# Designing a binder for a TnsA endonuclease N-terminal domain

The target is the TnsA endonuclease N-terminal domain-containing protein from Methylophaga.

Target sequence: MSEPARSIHKKGRKNVIGSFMSAKMQVLVEWESQIERDFMYYLEFDDDVRGYTSQPIRYRYTREDKYKYHFPDFEIFRYSTPKRKFVEIKPLHVTKKTEFIEKTAAIKAQMHTDGFDYSVVTDSQ

Starting binder, the first working design: SMLKKIVKAMIKNLSRVLKDKKERKQYAKPFLEAIKILEKFNPKDAKEAKKLLKKAFKKKKVSDKDIKKIEKKLEKIVKN

Predicted structure:
Amino acid sequence: MSEPARSIHKKGRKNVIGSFMSAKMQVLVEWESQIERDFMYYLEFDDDVRGYTSQPIRYRYTREDKYKYHFPDFEIFRYSTPKRKFVEIKPLHVTKKTEFIEKTAAIKAQMHTDGFDYSVVTDSQ
Amino acid sequence: SMLKKIVKAMIKNLSRVLKDKKERKQYAKPFLEAIKILEKFNPKDAKEAKKLLKKAFKKKKVSDKDIKKIEKKLEKIVKN
């Protein structure tokens, strides 16, 4: 069972670069990268997206027979499915590294077992 | 690309946003702010789309022809 995301002082996220007022969530949403900002605007305009939250959970998964923890960047709530969906935002070059690929595979395996969807969103250059 | 996904989502909802008074009030500012992001990528086409959007947001009734014109300009931003 996953635990709630660690609190970063309820005051917001560290390394905040900017923010925008979300019409869907009716709150100021902070972002830490341009990829993250652009993804939030996409979610804002997608009419299948009921809502979204940043840093939704601290997710426990198994890798090399040990428990590990991961903090997805977003959870997305859709009208079309009750299936929980989590998203990680990463620059494309990071996603090509062996450590990232293996970590992602382990997270996806655990997510699949729990009935969750997990995806990685990258920048497009 | 993410910019292409943003534009596609904007186009999908444009008619509703322009024709519904409540939706227009809620989304006019987010649409114009998204255009500013697109301006960094394609300043010329995004500036033209912004001009058309601002004009449309001020109209009491927006025709389907006006909507299609805006859709085409939005598509052009990410096709280059």

Every structure and every binding outcome described here comes from computation; none has been measured.

## Around the target's R37, A23 and F45

Does M2F + I37V improve binding, or is it a liability?

It's a predicted liability, and the working design stays as it is. Both residues belong to the binder's paired helices: M2, on helix 1, packs against the target's D38, F39 and Y42, while I37, on helix 2, packs against R37 and Y41. The model places neither replacement with confidence, so the new contacts are unknown. Because the two mutations arrive together, this step can't say which one does the harm.

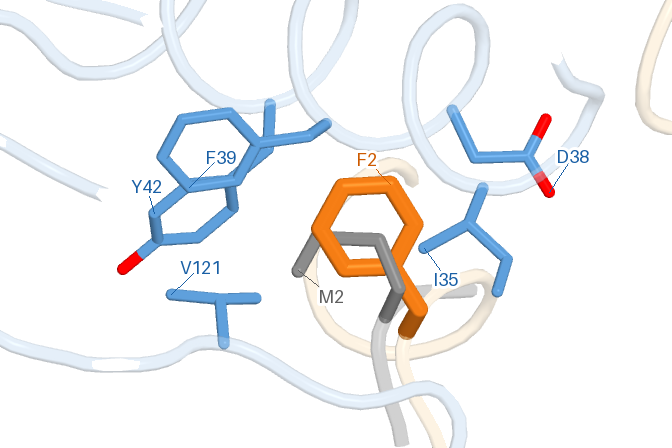
Close-up of M2F on the binder, with the old side chain gray, the new one orange and target residues including D38, F39 and Y42 blue. In every panel, a dashed line is a polar contact in that particular model; the text follows the consensus of the predictions, so the two can differ.

Classify the effect of Q26I on binding to the target as increased, decreased, or unchanged.

Decreased, according to the prediction, so Q26 stays. This residue is on binder helix 2, where it rests against the target's small A23. Isoleucine is greasier than glutamine and might have been expected to suit an alanine neighbour. The modelled pose is too uncertain to show what changes, and the known contact doesn't explain the loss.

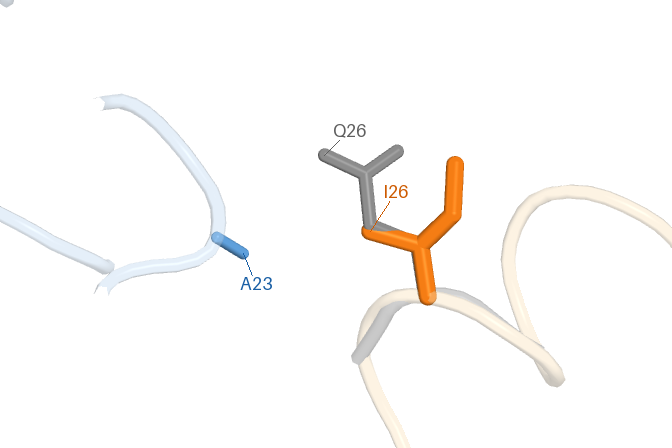
Close-up of Q26I, the variant laid onto the earlier design's pose, with the target's A23.

Characterise the effect of P30S on binding to the target.

Unfavourable: predicted binding suffers, and P30 is kept. P30 lies on binder helix 2 and packs against the target's F45, a large aromatic residue. Serine is small and polar, so it probably offers that ring a poorer surface. That is an inference from the old contact, since the serine's own position isn't modelled reliably.

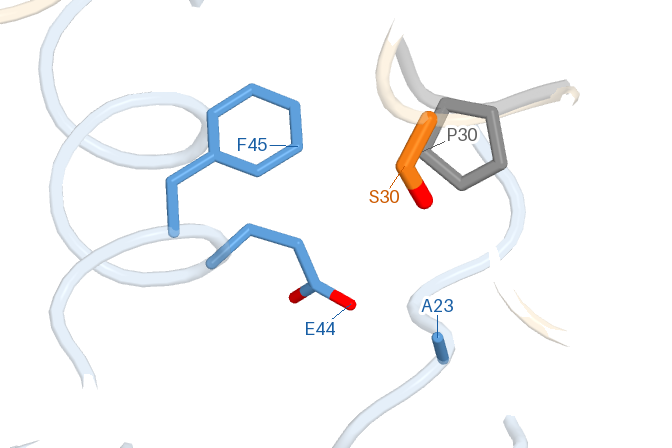
Close-up of P30S, the variant laid onto the earlier design's pose, with the target's A23, E44 and F45.

In terms of binding, is the I37V variant an improvement or a regression over the working design?

A regression, by prediction; the isoleucine remains. Here the helix 2 half of the first step is tested by itself, and it is enough to weaken the modelled binding. I37 packs on the target's R37 and Y41. Valine is just as greasy but one carbon smaller, so lost reach is a plausible reason, though the variant's contacts can't be read with confidence. The effect of M2F remains unresolved.

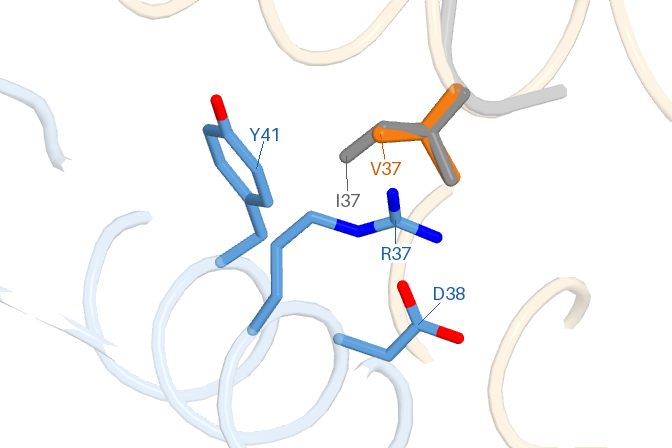
Close-up of I37V, with the target's R37, D38 and Y41.

What's the effect of Y27H on binding to the target?

Negative, as predicted, and Y27 stays in place. On binder helix 2, this tyrosine packs against the target's A23 and F45. Histidine keeps an aromatic ring, but a smaller and more polar one, which may cover those two residues less well. The model gives no dependable view of the histidine's contacts to confirm this.

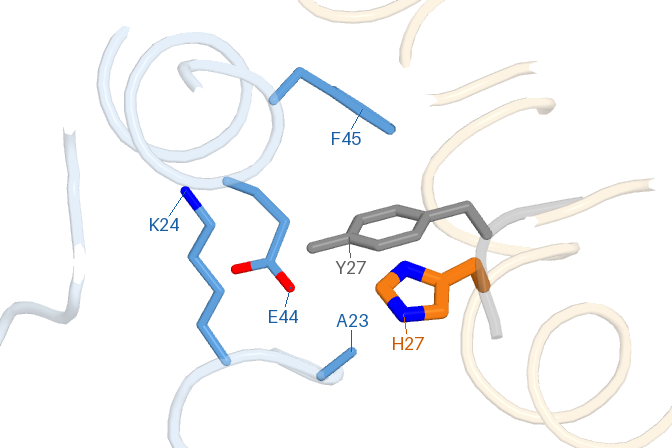
Close-up of Y27H, with the target's A23, K24, E44 and F45.

## Around the target's D38, Y41 and Y42

Can I order L3K without worrying about losing binding?

Yes, binding should improve, according to the prediction, and K3 is carried forward into the working design. L3 sits near the start of binder helix 1, where it makes only marginal contact with the target's D38. Lysine forms a modelled salt bridge with that same aspartate. A positive charge facing a negative one is the likely reason for the gain: leucine had little to offer an acidic neighbour.

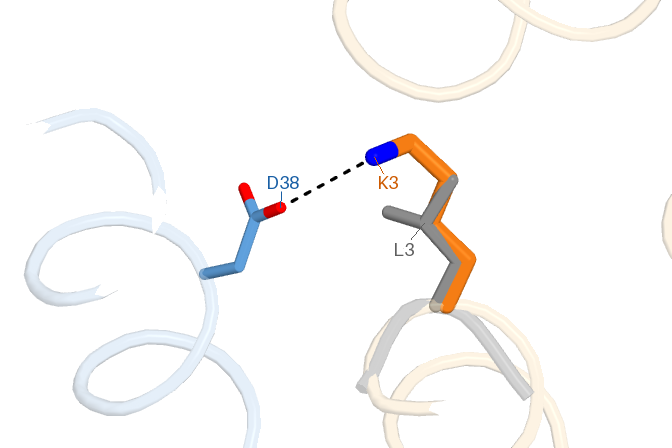
Close-up of L3K, with the target's D38.

Does I37P improve binding, or is it a liability?

It's a large predicted liability, so the working design, now with K3, keeps I37. The isoleucine's packing on the target's R37 and Y41 is the contact at stake. Proline is generally a poor fit within a helix because it lacks the backbone hydrogen that helices use, and it also changes the side chain's shape. Either could contribute; without a trustworthy pose, the two can't be separated.

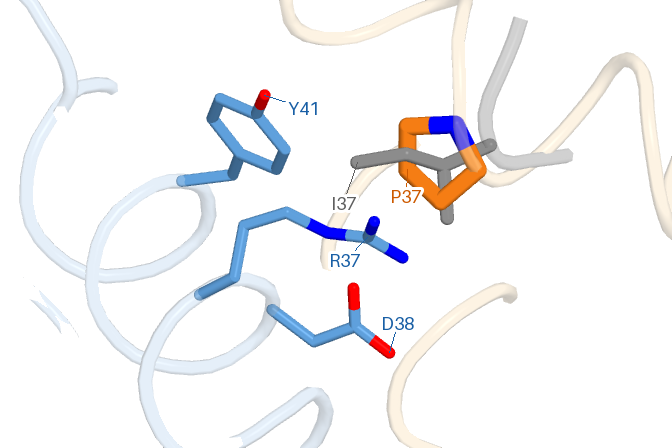
Close-up of I37P, with the target's R37, D38 and Y41.

Classify the effect of K5W on binding to the target as increased, decreased, or unchanged.

Unchanged, by prediction; the mutation isn't carried forward. K5, on binder helix 1, packs against the target's Y42. Tryptophan keeps that contact and adds F39 and Q125, as its large aromatic surface might suggest. Elsewhere, the binder's N13 gains packing on the target's D47, but M2 loses its packing on Y42. The local gains may be offset by that loss, and more contacts don't bring a better prediction.

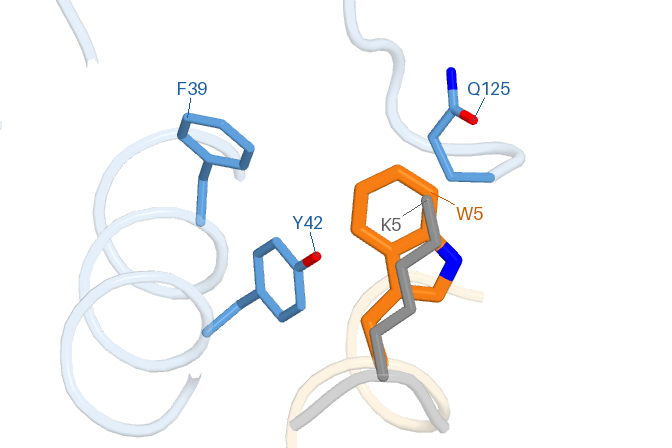
Close-up of K5W, with the target's F39, Y42 and Q125.

Characterise the effect of E33D on binding to the target.

Unfavourable: binding is predicted to suffer badly, and E33 is retained. This helix 2 glutamate hydrogen-bonds to the target's Y41 and packs on it too. Aspartate carries the same negative charge on a shorter side chain, so the likely problem is reach rather than charge. The variant isn't placed firmly enough to show whether the hydrogen bond survives.

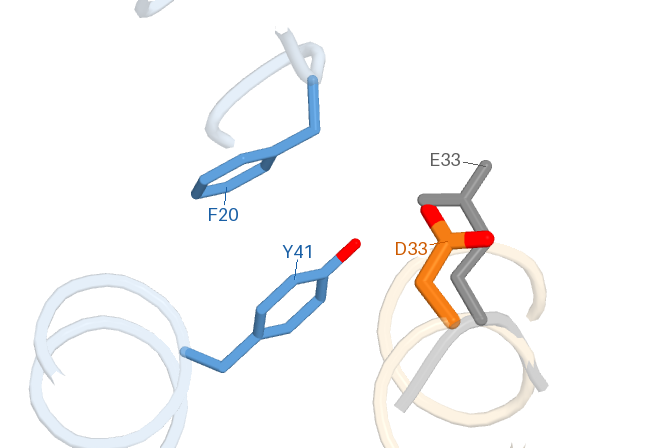
Close-up of E33D, the variant laid onto the earlier design's pose, with the target's F20 and Y41.

In terms of binding, is the I6N variant an improvement or a regression over the working design?

A marked regression in the prediction, so I6 stays. From binder helix 1, I6 touches four target residues: D38, Y41, Y42 and F45. Three of those are aromatic, and a greasy side chain suits them. Asparagine swaps that surface for a polar amide, which probably costs much of the packing, though the model can't settle where the new side chain goes.

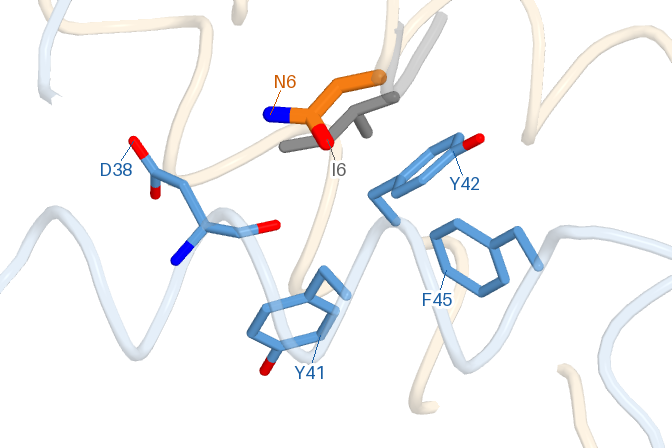
Close-up of I6N, the variant laid onto the earlier design's pose, with the target's D38, Y41, Y42 and F45.

## Around the target's F45 and its neighbours

What's the effect of A9I on binding to the target?

Negative, and strongly so by prediction; A9 is kept. This small residue on binder helix 1 packs against the target's F45. Isoleucine is also greasy, so polarity isn't the issue. Its extra bulk may crowd a spot that alanine fills neatly, but the uncertain pose shows no clash directly.

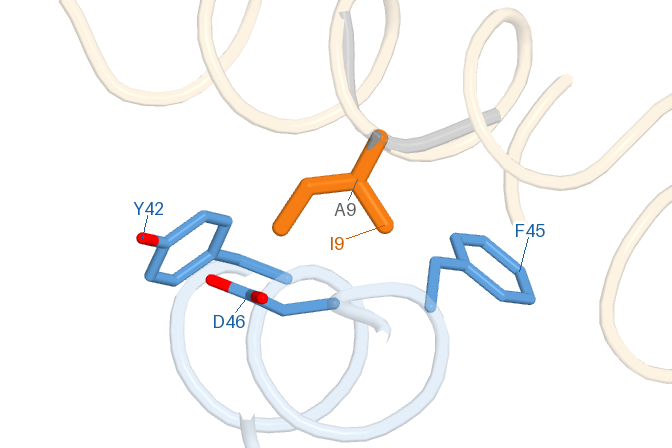
Close-up of A9I, the variant laid onto the earlier design's pose, with the target's Y42, F45 and D46.

Can I order P30D without worrying about losing binding?

No, binding likely drops, and the predicted fall is large. The working design keeps P30, whose partner is the target's F45. Aspartate brings a negative charge to a place where the existing contact is with a greasy ring, a poor match in general terms. Its actual contacts remain unclear in the model.

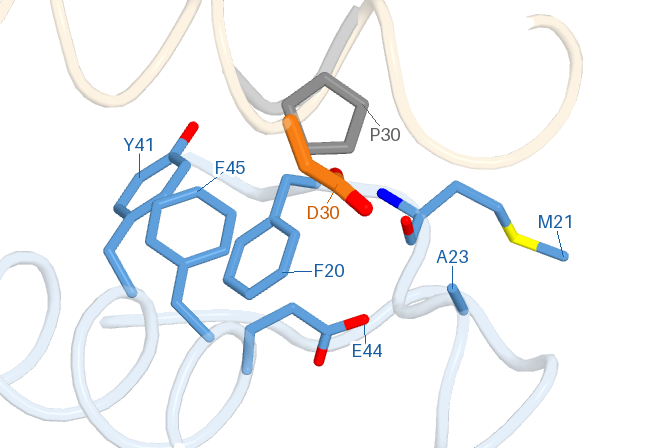
Close-up of P30D, the variant laid onto the earlier design's pose, with target residues including A23, Y41, E44 and F45.

Does S1L + F31L improve binding, or is it a liability?

It's a heavy predicted liability, and neither mutation is kept. S1, in the loop before binder helix 1, shares a backbone-to-backbone hydrogen bond with the target's Q125. F31, on helix 2, packs on the target's F45. Replacing F31 with leucine removes an aromatic ring, which could weaken that packing, but the pair is never split here. The blame can't be assigned, and neither leucine has a reliable modelled position.

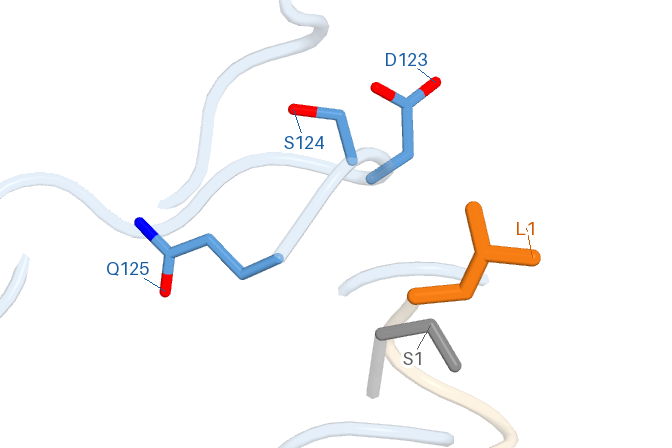
Close-up of S1L, with the target's D123, S124 and Q125.

Classify the effect of P30A on binding to the target as increased, decreased, or unchanged.

Decreased, and by a wide margin in the prediction; P30 remains. Alanine favours helices, so simply removing the proline is evidently not enough to help. Alanine is also smaller, and likely leaves the target's F45 less well covered. Once again, the model offers no firm picture of the replacement's contacts.

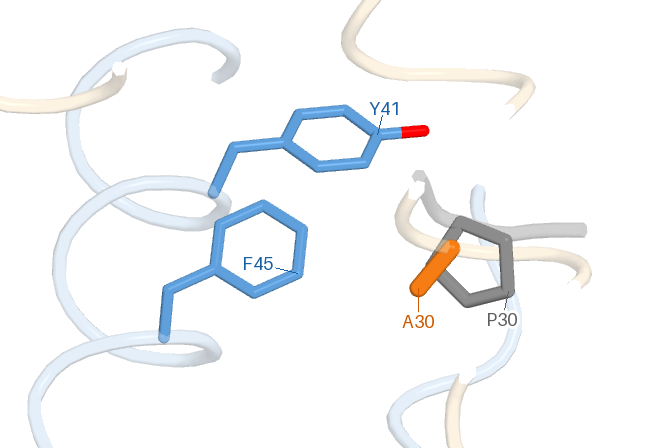
Close-up of P30A, with the target's Y41 and F45.

Characterise the effect of P30L on binding to the target.

Favourable: binding is predicted to improve greatly, and L30 joins K3 in the working design. Where P30 packs only on the target's F45, L30 packs on F20, Y41, E44 and F45. Leucine is both greasy and long enough to reach more of this largely aromatic surface, which is the likely source of the gain. Serine, aspartate and alanine each lack one or both of those qualities.

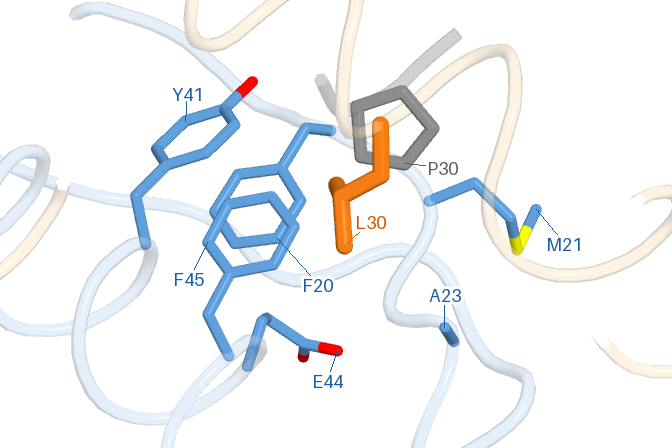
Close-up of P30L, with target residues including F20, Y41, E44 and F45.

In terms of binding, is the E33A variant an improvement or a regression over the working design?

A regression, by prediction, so E33 stays. In the working design, this helix 2 glutamate both packs on the target's Y41 and hydrogen-bonds to it. Alanine still packs on Y41 but can't make the side-chain hydrogen bond. Losing that bond is the probable cost, and the remaining contact evidently doesn't make up for it.

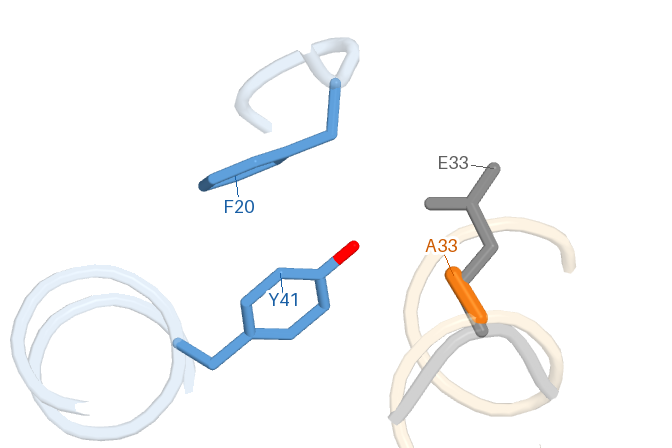
Close-up of E33A, with the target's F20 and Y41.

What's the effect of R16K + F31Y on binding to the target?

Positive, as predicted, and both mutations are carried forward. On binder helix 1, K16 keeps the salt bridge that R16 makes with the target's D47. On helix 2, Y31 keeps F31's packing on the target's F45. Both swaps preserve the basic character of the original: positive for positive, aromatic for aromatic. The listed contacts therefore don't explain the gain, and the credit can't be divided between the two.

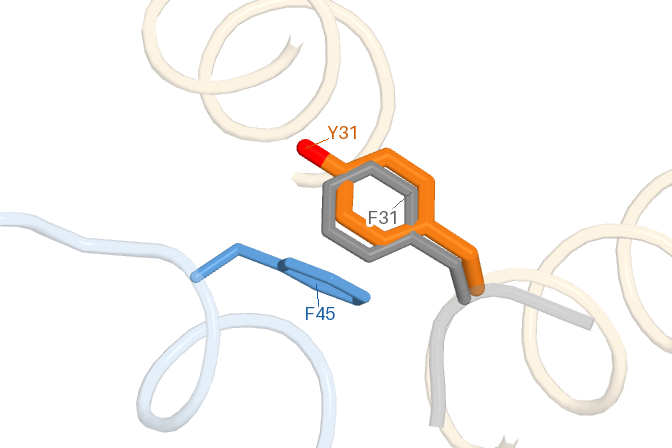
Close-up of F31Y, with the target's F45.

The best design overall is therefore the starting binder with L3K, R16K, P30L and F31Y, and it is predicted to bind far better than the start.

Final design: SMKKKIVKAMIKNLSKVLKDKKERKQYAKLYLEAIKILEKFNPKDAKEAKKLLKKAFKKKKVSDKDIKKIEKKLEKIVKN

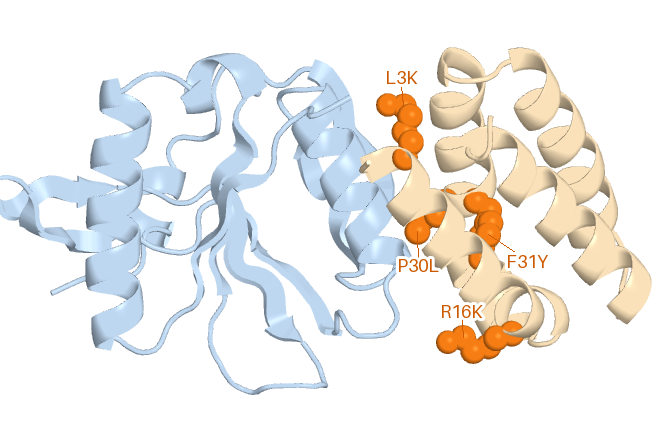
The whole final complex, with the target pale blue, the binder pale orange and the side chains that differ from the start shown as orange spheres.

## What this target wants from a binder

The predictions favor two helices that cover the target's aromatic residues with greasy side chains and meet its acidic ones with positive charge.

Position 30 gives the clearest lesson. Leucine, reaching F45 and its neighbours, is favoured over proline, while serine, alanine and aspartate all fall short. Small, polar or charged side chains are best avoided there. I6 also needs to stay greasy among D38, Y41, Y42 and F45, and I37 is preferred over both valine and proline beside R37 and Y41. Size has limits, though: at position 9, against F45, alanine is favoured over isoleucine.

Polar contacts need the right partner and the right length. Lysine at position 3 suits D38, and a positive residue at 16 pairs with D47. At position 33, glutamate is preferred for Y41; neither the shorter aspartate nor alanine replaces it.

Tyrosine is favoured over histidine at 27, and glutamine over isoleucine at 26, the latter for reasons the contacts don't reveal. Position 5 tolerates lysine or tryptophan about equally. An aromatic residue at 31 looks sensible, but its mutations were only tested in pairs, so that advice is tentative, as is any verdict on changing S1, M2 or R16.